Interviewer: The target is the ribosomal processing cysteine protease Prp from a Clostridiaceae bacterium.

Target sequence: MIEVRVSKWGGVCSLVVEGHAGAAPKGRDIVCAAASALVYALDGTLRAFGAVVEGGLSPGRAVIRCGDNDRVRTAFLVAAVGFAQLQASYPQFVRASFEGLSC

Starting nanobody, numbered sequentially rather than by an antibody scheme: EVQLVESGGGLVQTGGSLRLSCTASGSISRFWFMGWYRQVPGTQYELVAGIFRSGGTYYEDSVKGRFTISRDNAKNTLYLQMNSLKPEDTGMYYCAGRDDRPNSESWGQGTQVTVSS

Predicted complex (target, then binder):
């Protein structure tokens, strides 16, 4: 199970992704690959903005936090929509929750 | 659970300085983010300045270069140094913190800052 929390609170956007899908053997797990792509796209986009990105990426846990503004909020919303769609397609492997963002 | 109490507000002339303090009843190292928020009557709360557990800082554009956020984990205190104050900086200032628990947050009661022309 991949657990995802995406939030906008108090002028800060936050994404936390934890766990593993277990949808297929390591290297062929398309659910884990999709989740990783969303995490990397968010991280890369925020860095391309020149934003200060807090948190870290490690096996089984990703934390990305950034001060909110129009660009940052949009990037986090894209990620939130992506995880909502992933949950809709693979509800057995992905659980996503959202605070302060509409999906 | 952790209580936050602000102090250091008051009346000051344009161009003056104030230092706000926010003292916690427990360890502030539990917060991955702490911030100072400003409310002008009839408006929503705005993040003025924030600090992450790592020490990374955030400032609203209107205060960059004038305000400095800092914290002292040993004293469980968050600070906001406010320089070159303007009448637009007038408002109620709140200290707040967010820890790793879902939907968990702590807020102070606020301290008034009034900048006269």
């Amino acid at each position: 199970m991949i657990e995802v929390r995406v939030s906008k609170w108090g002028g800060v956007c936050s994404l936390v992704v934890e766990g593993h899908a277990g949808a297929a053997p390591k290297g062929r797990d398309i659910v884990c690959a999709a989740a990783s792509a969303l995490v990397y796209a968010l991280d890369g986009t925020l860095r391309a903005f020149g934003a200060v990105v807090e948190g870290g990426l490690s096996p089984g846990r990703a934390v990305i936090r950034c001060g909110d503004n129009d660009r940052v909020r949009t990037a986090f919303l894209v990620a939130a929509v992506g995880f909502a769609q992933l949950q809709a397609s693979y509800p057995q492997f992905v659980r996503a929750s959202f605070e302060g963002l509409s999906c | 659970e952790v209580q936050l109490v602000e102090s250091g507000g008051g009346l000051v002339q344009t161009g003056g300085s104030l230092r706000l303090s926010c003292t916690a009843s427990g360890s502030i190292s539990r917060f991955w983010f702490m911030g100072w928020y400003r409310q002008v009557p009839g408006t929503q709360y705005e993040l003025v300045a924030g600090i992450f557990r790592s020490g990374g800082t955030y400032y609203e554009d209107s205060v960059k270069g004038r305000f400095t956020i800092s914290r002292d984990n040993a004293k469980n205190t968050l600070y906001l140094q406010m320089n070159s104050l303007k009448p637009e900086d007038t408002g109620m200032y709140y200290c707040a913190g967010r820890d790793d628990r879902p939907n968990s947050e702590s807020w102070g009661q606020g301290t008034q800052v009034t900048v006269s022309s």

Designer: All structures and binding effects here come from computation, not measurement.

Interviewer: Is predicted binding worse or better with Asp100→Asn in the nanobody?

Designer: Far worse. Asp100, in CDR3, forms a salt bridge with the target's Arg65. Asparagine is about the same size but uncharged, and the variant has no reliable docked arrangement. That suggests the negative charge matters here, so we keep the starting design.

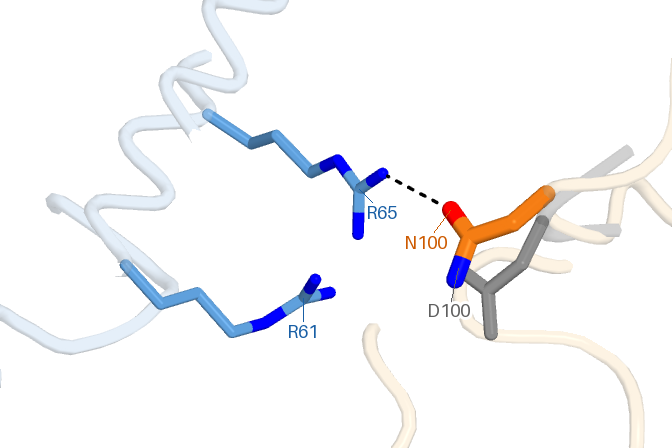
Asp100→Asn, with the old side chain in gray, the new one in orange, and the target's Arg61 and Arg65 in blue. Here and below, any dashes link polar atoms that lie close in one sampled model; the text follows the consensus of the predictions, so the two can differ.

Interviewer: What's the predicted effect of Gly97→Arg on binding?

Designer: Negative, and strongly so. This CDR3 glycine only grazes the target's Trp9, and with arginine the complex can't be modelled with confidence. There may be no room for a long side chain, or the loop may need glycine's flexibility.

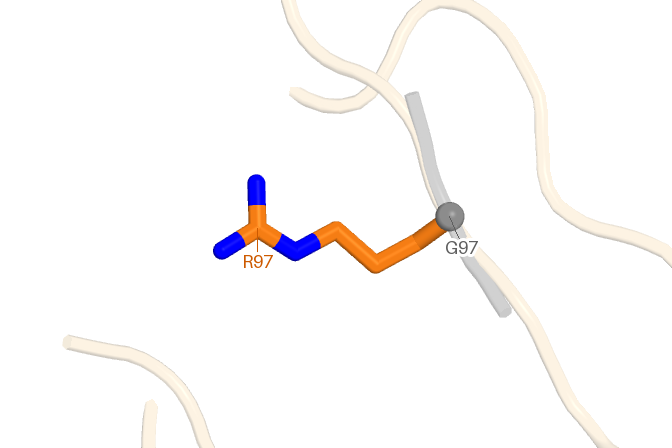
Gly97→Arg, with no target residue close enough to be drawn.

Interviewer: Does the Glu105→Gln variant lose or gain predicted affinity relative to the current lead?

Designer: Neither, so the lead stands. Both side chains at this CDR3 position hydrogen-bond to the target's Trp9 and rest against it, which suggests that charge is dispensable for this contact. Elsewhere, the nanobody's Trp107 picks up Trp9, while its Tyr58 lets go of the target's Gly67.

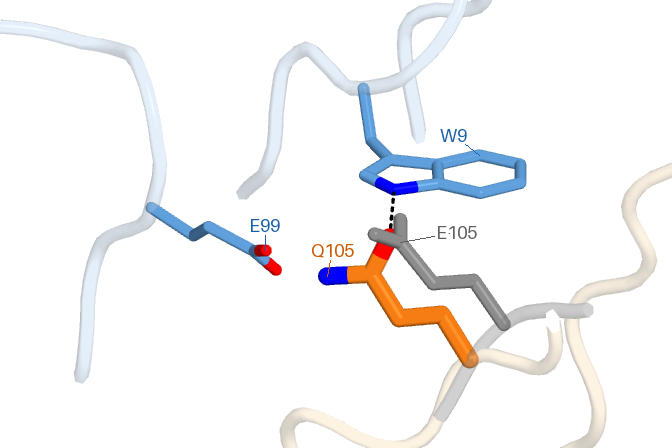
Glu105→Gln beside the target's Trp9 and Glu99.

Interviewer: Would swapping the current lead for the Arg98→Phe variant improve our hit?

Designer: No, it's predicted to be a major setback. Arg98, in CDR3, lies against the target's Trp9 and forms a salt bridge with its Glu99. Phenylalanine could in principle stack on tryptophan, but it can't pair with a carboxylate, and no dependable binding mode emerges. The lost charge is a likely reason.

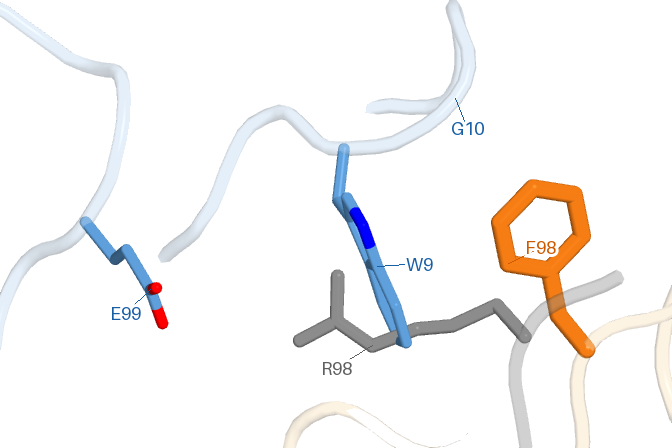
Arg98→Phe near the target's Trp9, Gly10 and Glu99.

Interviewer: What consequence does Phe52→Trp have for binding?

Designer: Predicted binding becomes stronger, and this variant becomes the current lead. Phe52, in CDR2, sits against the target's Val12 and Glu54. Tryptophan keeps both and extends to Arg65 and Cys66 on a target strand. The larger ring system probably covers enough extra surface to outweigh the nanobody's Tyr58 losing touch with the target's Gly67.

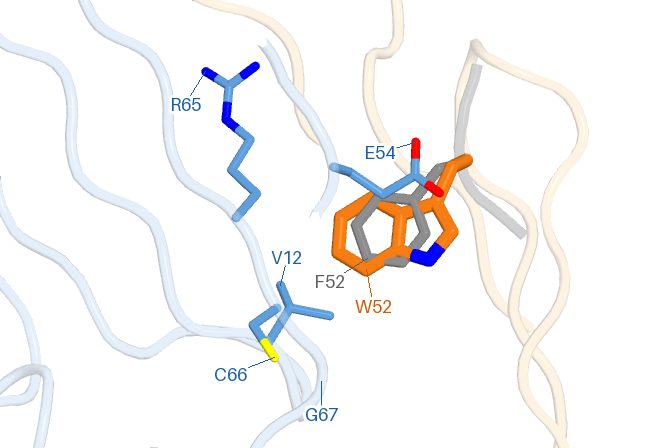
Phe52→Trp with the target's Val12, Glu54, Arg65, Cys66 and Gly67.

Interviewer: Does Trp52→Arg push the expected affinity up or down?

Designer: Down, by a long way. The tryptophan's spread across the target's Val12, Glu54, Arg65 and Cys66 gives way to an uncertain placement of the nanobody. Arginine might seem a partner for Glu54, but it would also bring positive charge near Arg65. I infer that this patch prefers a broad aromatic face, and Trp52 stays.

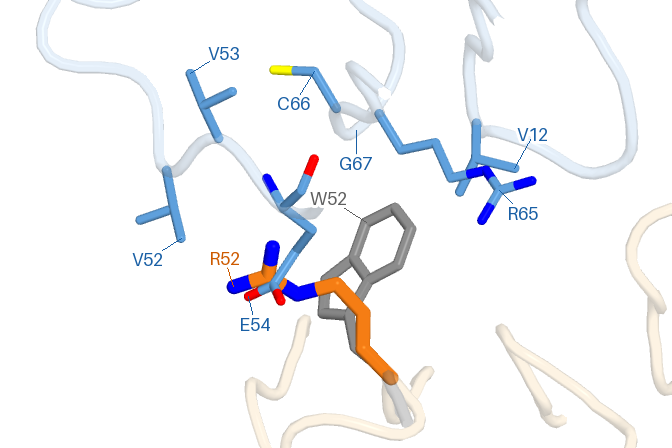
Trp52→Arg laid onto the earlier design's pose, near the target's Val12, Glu54, Arg65 and Cys66.

Interviewer: Is binding worse or better with Glu105→Asp?

Designer: Better, by prediction, and it joins Trp52 in the current lead. Aspartate hydrogen-bonds to the target's Trp9 and nestles against it just as glutamate does, so the contacts don't explain the gain. A shorter side chain may give up less freedom of movement to make the same bond.

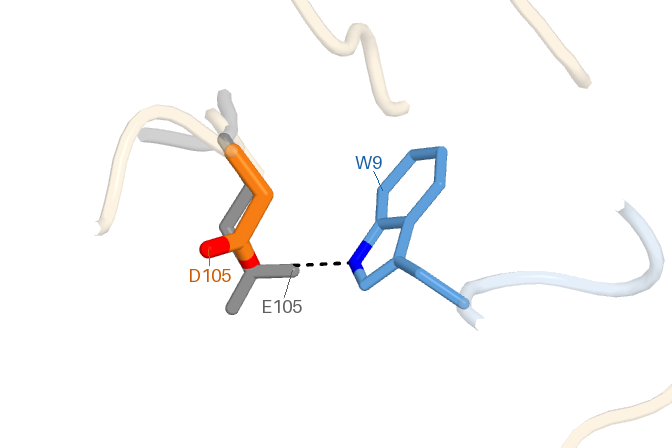
Glu105→Asp next to the target's Trp9.

Interviewer: What's the effect of Phe33→Leu together with Asp100→Gly?

Designer: Sharply negative in the prediction. Phe33, in CDR1, covers the target's Val12, and Asp100 pairs with the target's Arg65. With both replaced, the nanobody has no convincing position on the target. Losing the salt bridge could be enough, given the asparagine variant, so we can't judge leucine separately.

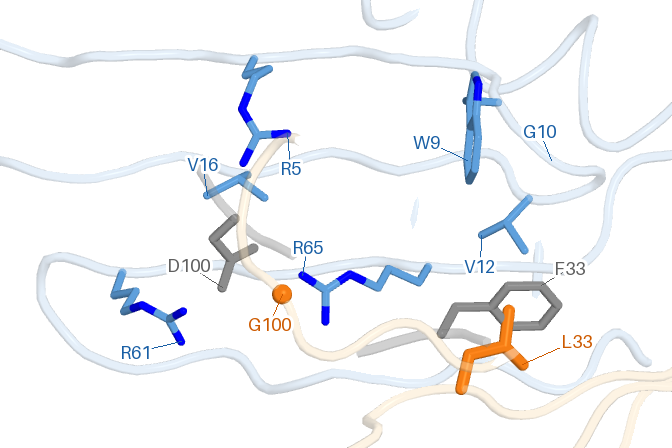
Phe33→Leu and Asp100→Gly, with target residues including Trp9, Val12, Arg61 and Arg65.

Interviewer: Does the Asp105→Gln variant lose or gain affinity against the current lead?

Designer: It's predicted to lose affinity, although the hydrogen bond and packing with the target's Trp9 both survive. Glutamine roughly matches glutamate here, and aspartate beats both. That points to side-chain length more than charge, though the contacts alone don't show it.

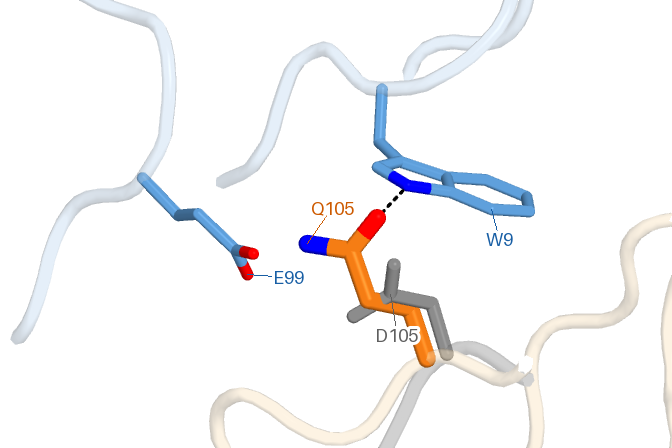
Asp105→Gln beside the target's Trp9 and Glu99.

Interviewer: Would moving to the Phe33→His variant improve our hit?

Designer: No, the prediction is a severe setback. Histidine still meets the target's Val12, but it offers a smaller, more polar ring to a purely hydrocarbon side chain. Ala96, in the nanobody's CDR3, also loses contact with the target's Trp9. Phenylalanine's hydrophobic surface seems to matter, so merely keeping a contact isn't enough.

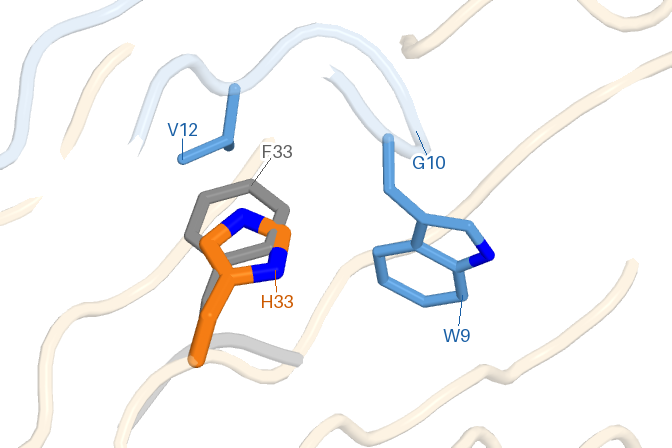
Phe33→His near the target's Trp9, Gly10 and Val12.

Interviewer: What happens to binding with Trp32→Phe and Trp52→Phe together?

Designer: Modelled binding becomes much weaker. In CDR1, Trp32 spans the target's Val12, Ser14 and Arg65, whereas phenylalanine reaches only Arg65. Position 52 retreats to the target's Val12 and Glu54. The target's Trp9 also loses its contact with the nanobody's Ala96 and its hydrogen bond to Asp105. We've already seen that phenylalanine is the poorer choice at 52, so how much position 32 adds to the loss is uncertain.

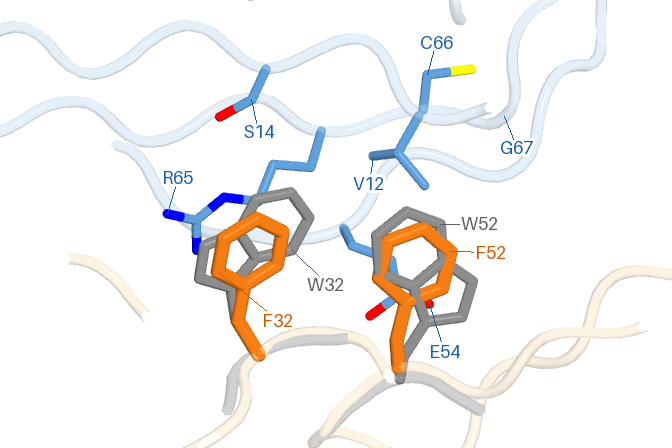
Trp32→Phe and Trp52→Phe, with target residues including Val12, Ser14, Glu54 and Arg65.

Interviewer: Do Tyr58→Leu and Arg98→Lys, made together, push affinity up or down?

Designer: Up, in the prediction, and both enter the current lead. Tyr58, in CDR2, has no consistent target contact by now, and leucine only brushes the target's Val12 and Gly67. Lys98 preserves arginine's packing against the target's Trp9 and its salt bridge with Glu99. The nanobody's Phe33 now reaches Trp9 as well. The smaller side chains may allow a closer fit, but neither mutation can be credited alone.

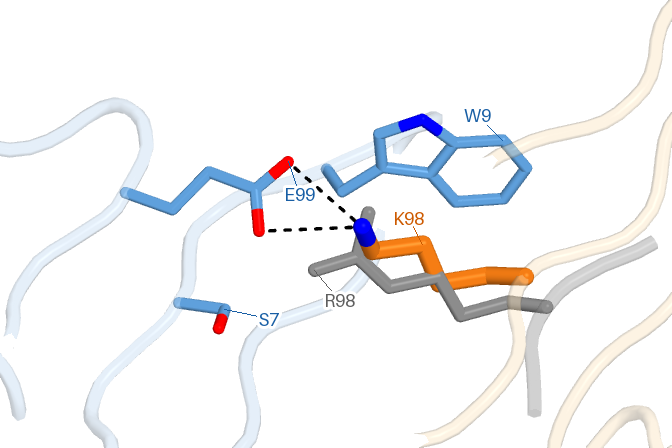
Arg98→Lys with the target's Ser7, Trp9 and Glu99.

Interviewer: Is binding worse or better with Leu58→Tyr plus Asp105→Met?

Designer: It's predicted to be far worse, with no trustworthy arrangement of the complex. Leu58 makes only glancing contact, while Asp105 hydrogen-bonds to the target's Trp9, a role methionine fills poorly. Earlier leads dock with Tyr58, so I suspect the methionine, but this variant doesn't separate the two.

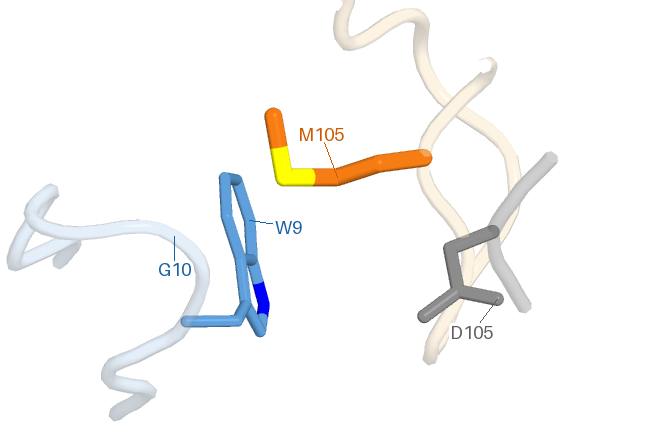
Asp105→Met near the target's Trp9 and Gly10.

Interviewer: What's the effect of Trp32→Tyr combined with Lys98→His?

Designer: The computed effect is heavily negative. Tyrosine, like phenylalanine before it, keeps the target's Arg65 but misses Val12 and Ser14. Histidine rests against the target's Trp9 and Gly10, but it is shorter than lysine and mostly neutral, and the salt bridge to Glu99 disappears. The nanobody's Phe33 and Ala96 also leave Trp9, and its Asp105 loses the hydrogen bond there. Either mutation could be responsible, or both.

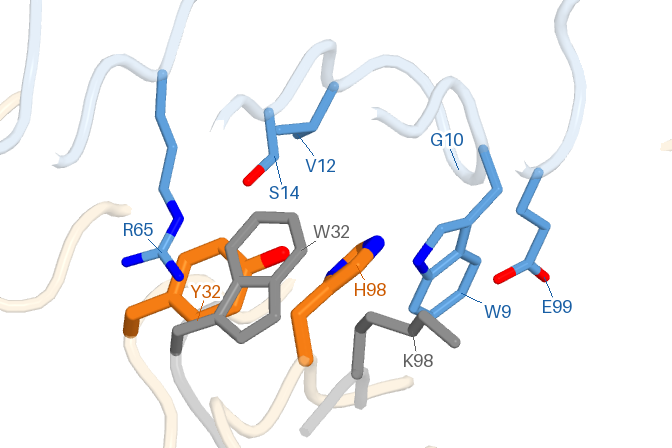
Trp32→Tyr and Lys98→His, with target residues including Trp9, Val12, Ser14, Arg65 and Glu99.

Interviewer: Does the Asn103→Leu variant lose or gain affinity?

Designer: It loses predicted affinity. Asn103, in CDR3, hardly meets the target's Glu99, whereas leucine presses against it. The nanobody's Lys98 gains a hydrogen bond to the backbone of the target's Trp9 and a contact with Val12, and its Arg53 no longer sits near the target's like-charged Arg65. Those changes sound helpful, but the nanobody's Phe33 and Ala96 both come off Trp9. That loss, or a hydrophobic group beside a carboxylate, may outweigh them.

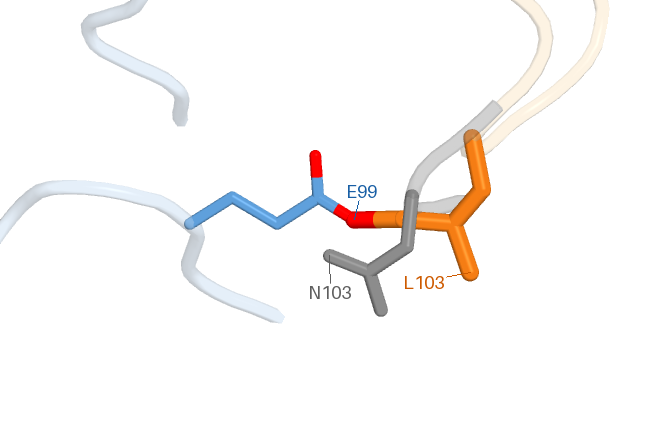
Asn103→Leu beside the target's Glu99.

Interviewer: Would trading the current lead for a variant with Phe33→Gln and Ala96→Met improve our hit?

Designer: No, a large setback is predicted, and the docking becomes unreliable. In the lead, Phe33 touches the target's Trp9 and Val12, and Ala96 tucks against Trp9. Glutamine removes a hydrophobic ring, and methionine may crowd the space that alanine fits. Their effects can't be told apart.

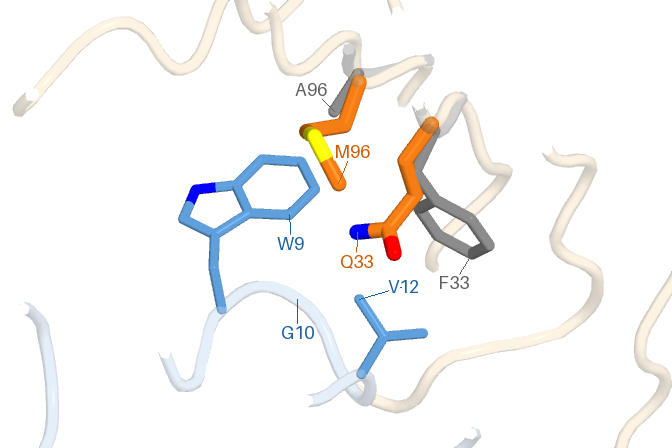
Phe33→Gln and Ala96→Met laid onto the earlier design's pose, near the target's Trp9, Gly10 and Val12.

Interviewer: What consequence does Ala96→Val have for binding?

Designer: Binding is expected to weaken. Although larger, valine fails to hold alanine's contact with the target's Trp9. The nanobody's Tyr37 gains packing on Trp9, its Leu58 settles against the target's Gly67, and its Arg53 moves clear of the target's Arg65. However, the nanobody's Phe33 loses Trp9 and its Trp32 loses the target's Ser14. The branched side chain seems to shift the fit, so Ala96 stays.

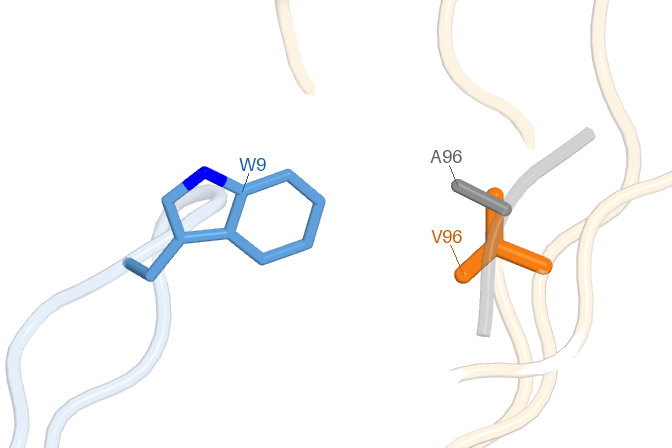
Ala96→Val next to the target's Trp9.

Interviewer: Which design comes out best overall?

Designer: The one carrying Phe52→Trp, Tyr58→Leu, Arg98→Lys and Glu105→Asp. It's predicted to bind far better than the starting nanobody, with a confidently modelled interface.

Final sequence: EVQLVESGGGLVQTGGSLRLSCTASGSISRFWFMGWYRQVPGTQYELVAGIWRSGGTLYEDSVKGRFTISRDNAKNTLYLQMNSLKPEDTGMYYCAGKDDRPNSDSWGQGTQVTVSS

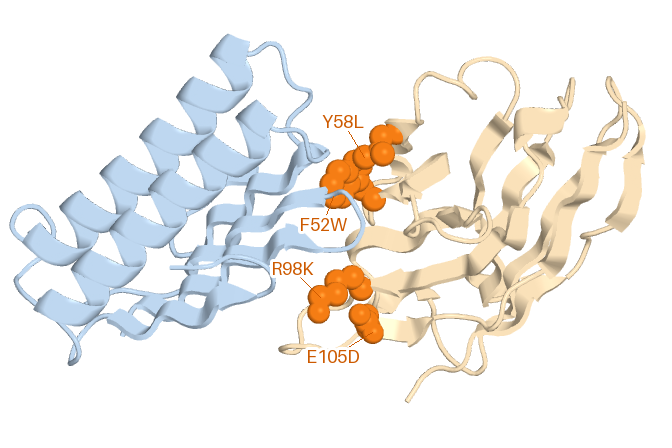
The whole final complex, with the target in pale blue, the nanobody in pale orange, and side chains that differ from the start as orange spheres.

Interviewer: So what does this target want from a binder?

Designer: The predictions favor a close fit around the target's Trp9, provided by the nanobody's Phe33, Ala96, Lys98, Asp105 and Trp107. Position 33 does best with a hydrophobic ring, 96 with a small side chain, and 105 with a short hydrogen-bond acceptor. In the framework, Tyr37 hydrogen-bonds to the backbone of the target's Gly10 and Leu47 rests on the target's Gly11, though neither position is varied here.

Across the target's Val12 and Arg65, the predictions favor large aromatics: tryptophan at 52, and probably at 32, where replacements appear only in double mutants. They also favor complementary charges, with aspartate at 100 for the target's Arg65, and lysine or arginine at 98 for its Glu99. The nanobody's Ser54 adds a hydrogen bond to the target's Glu54.

The changes to avoid, by these predictions, are removing either salt bridge, putting polar or charged residues at 33 or 52, adding bulk at 96 or 97, and placing leucine at 103.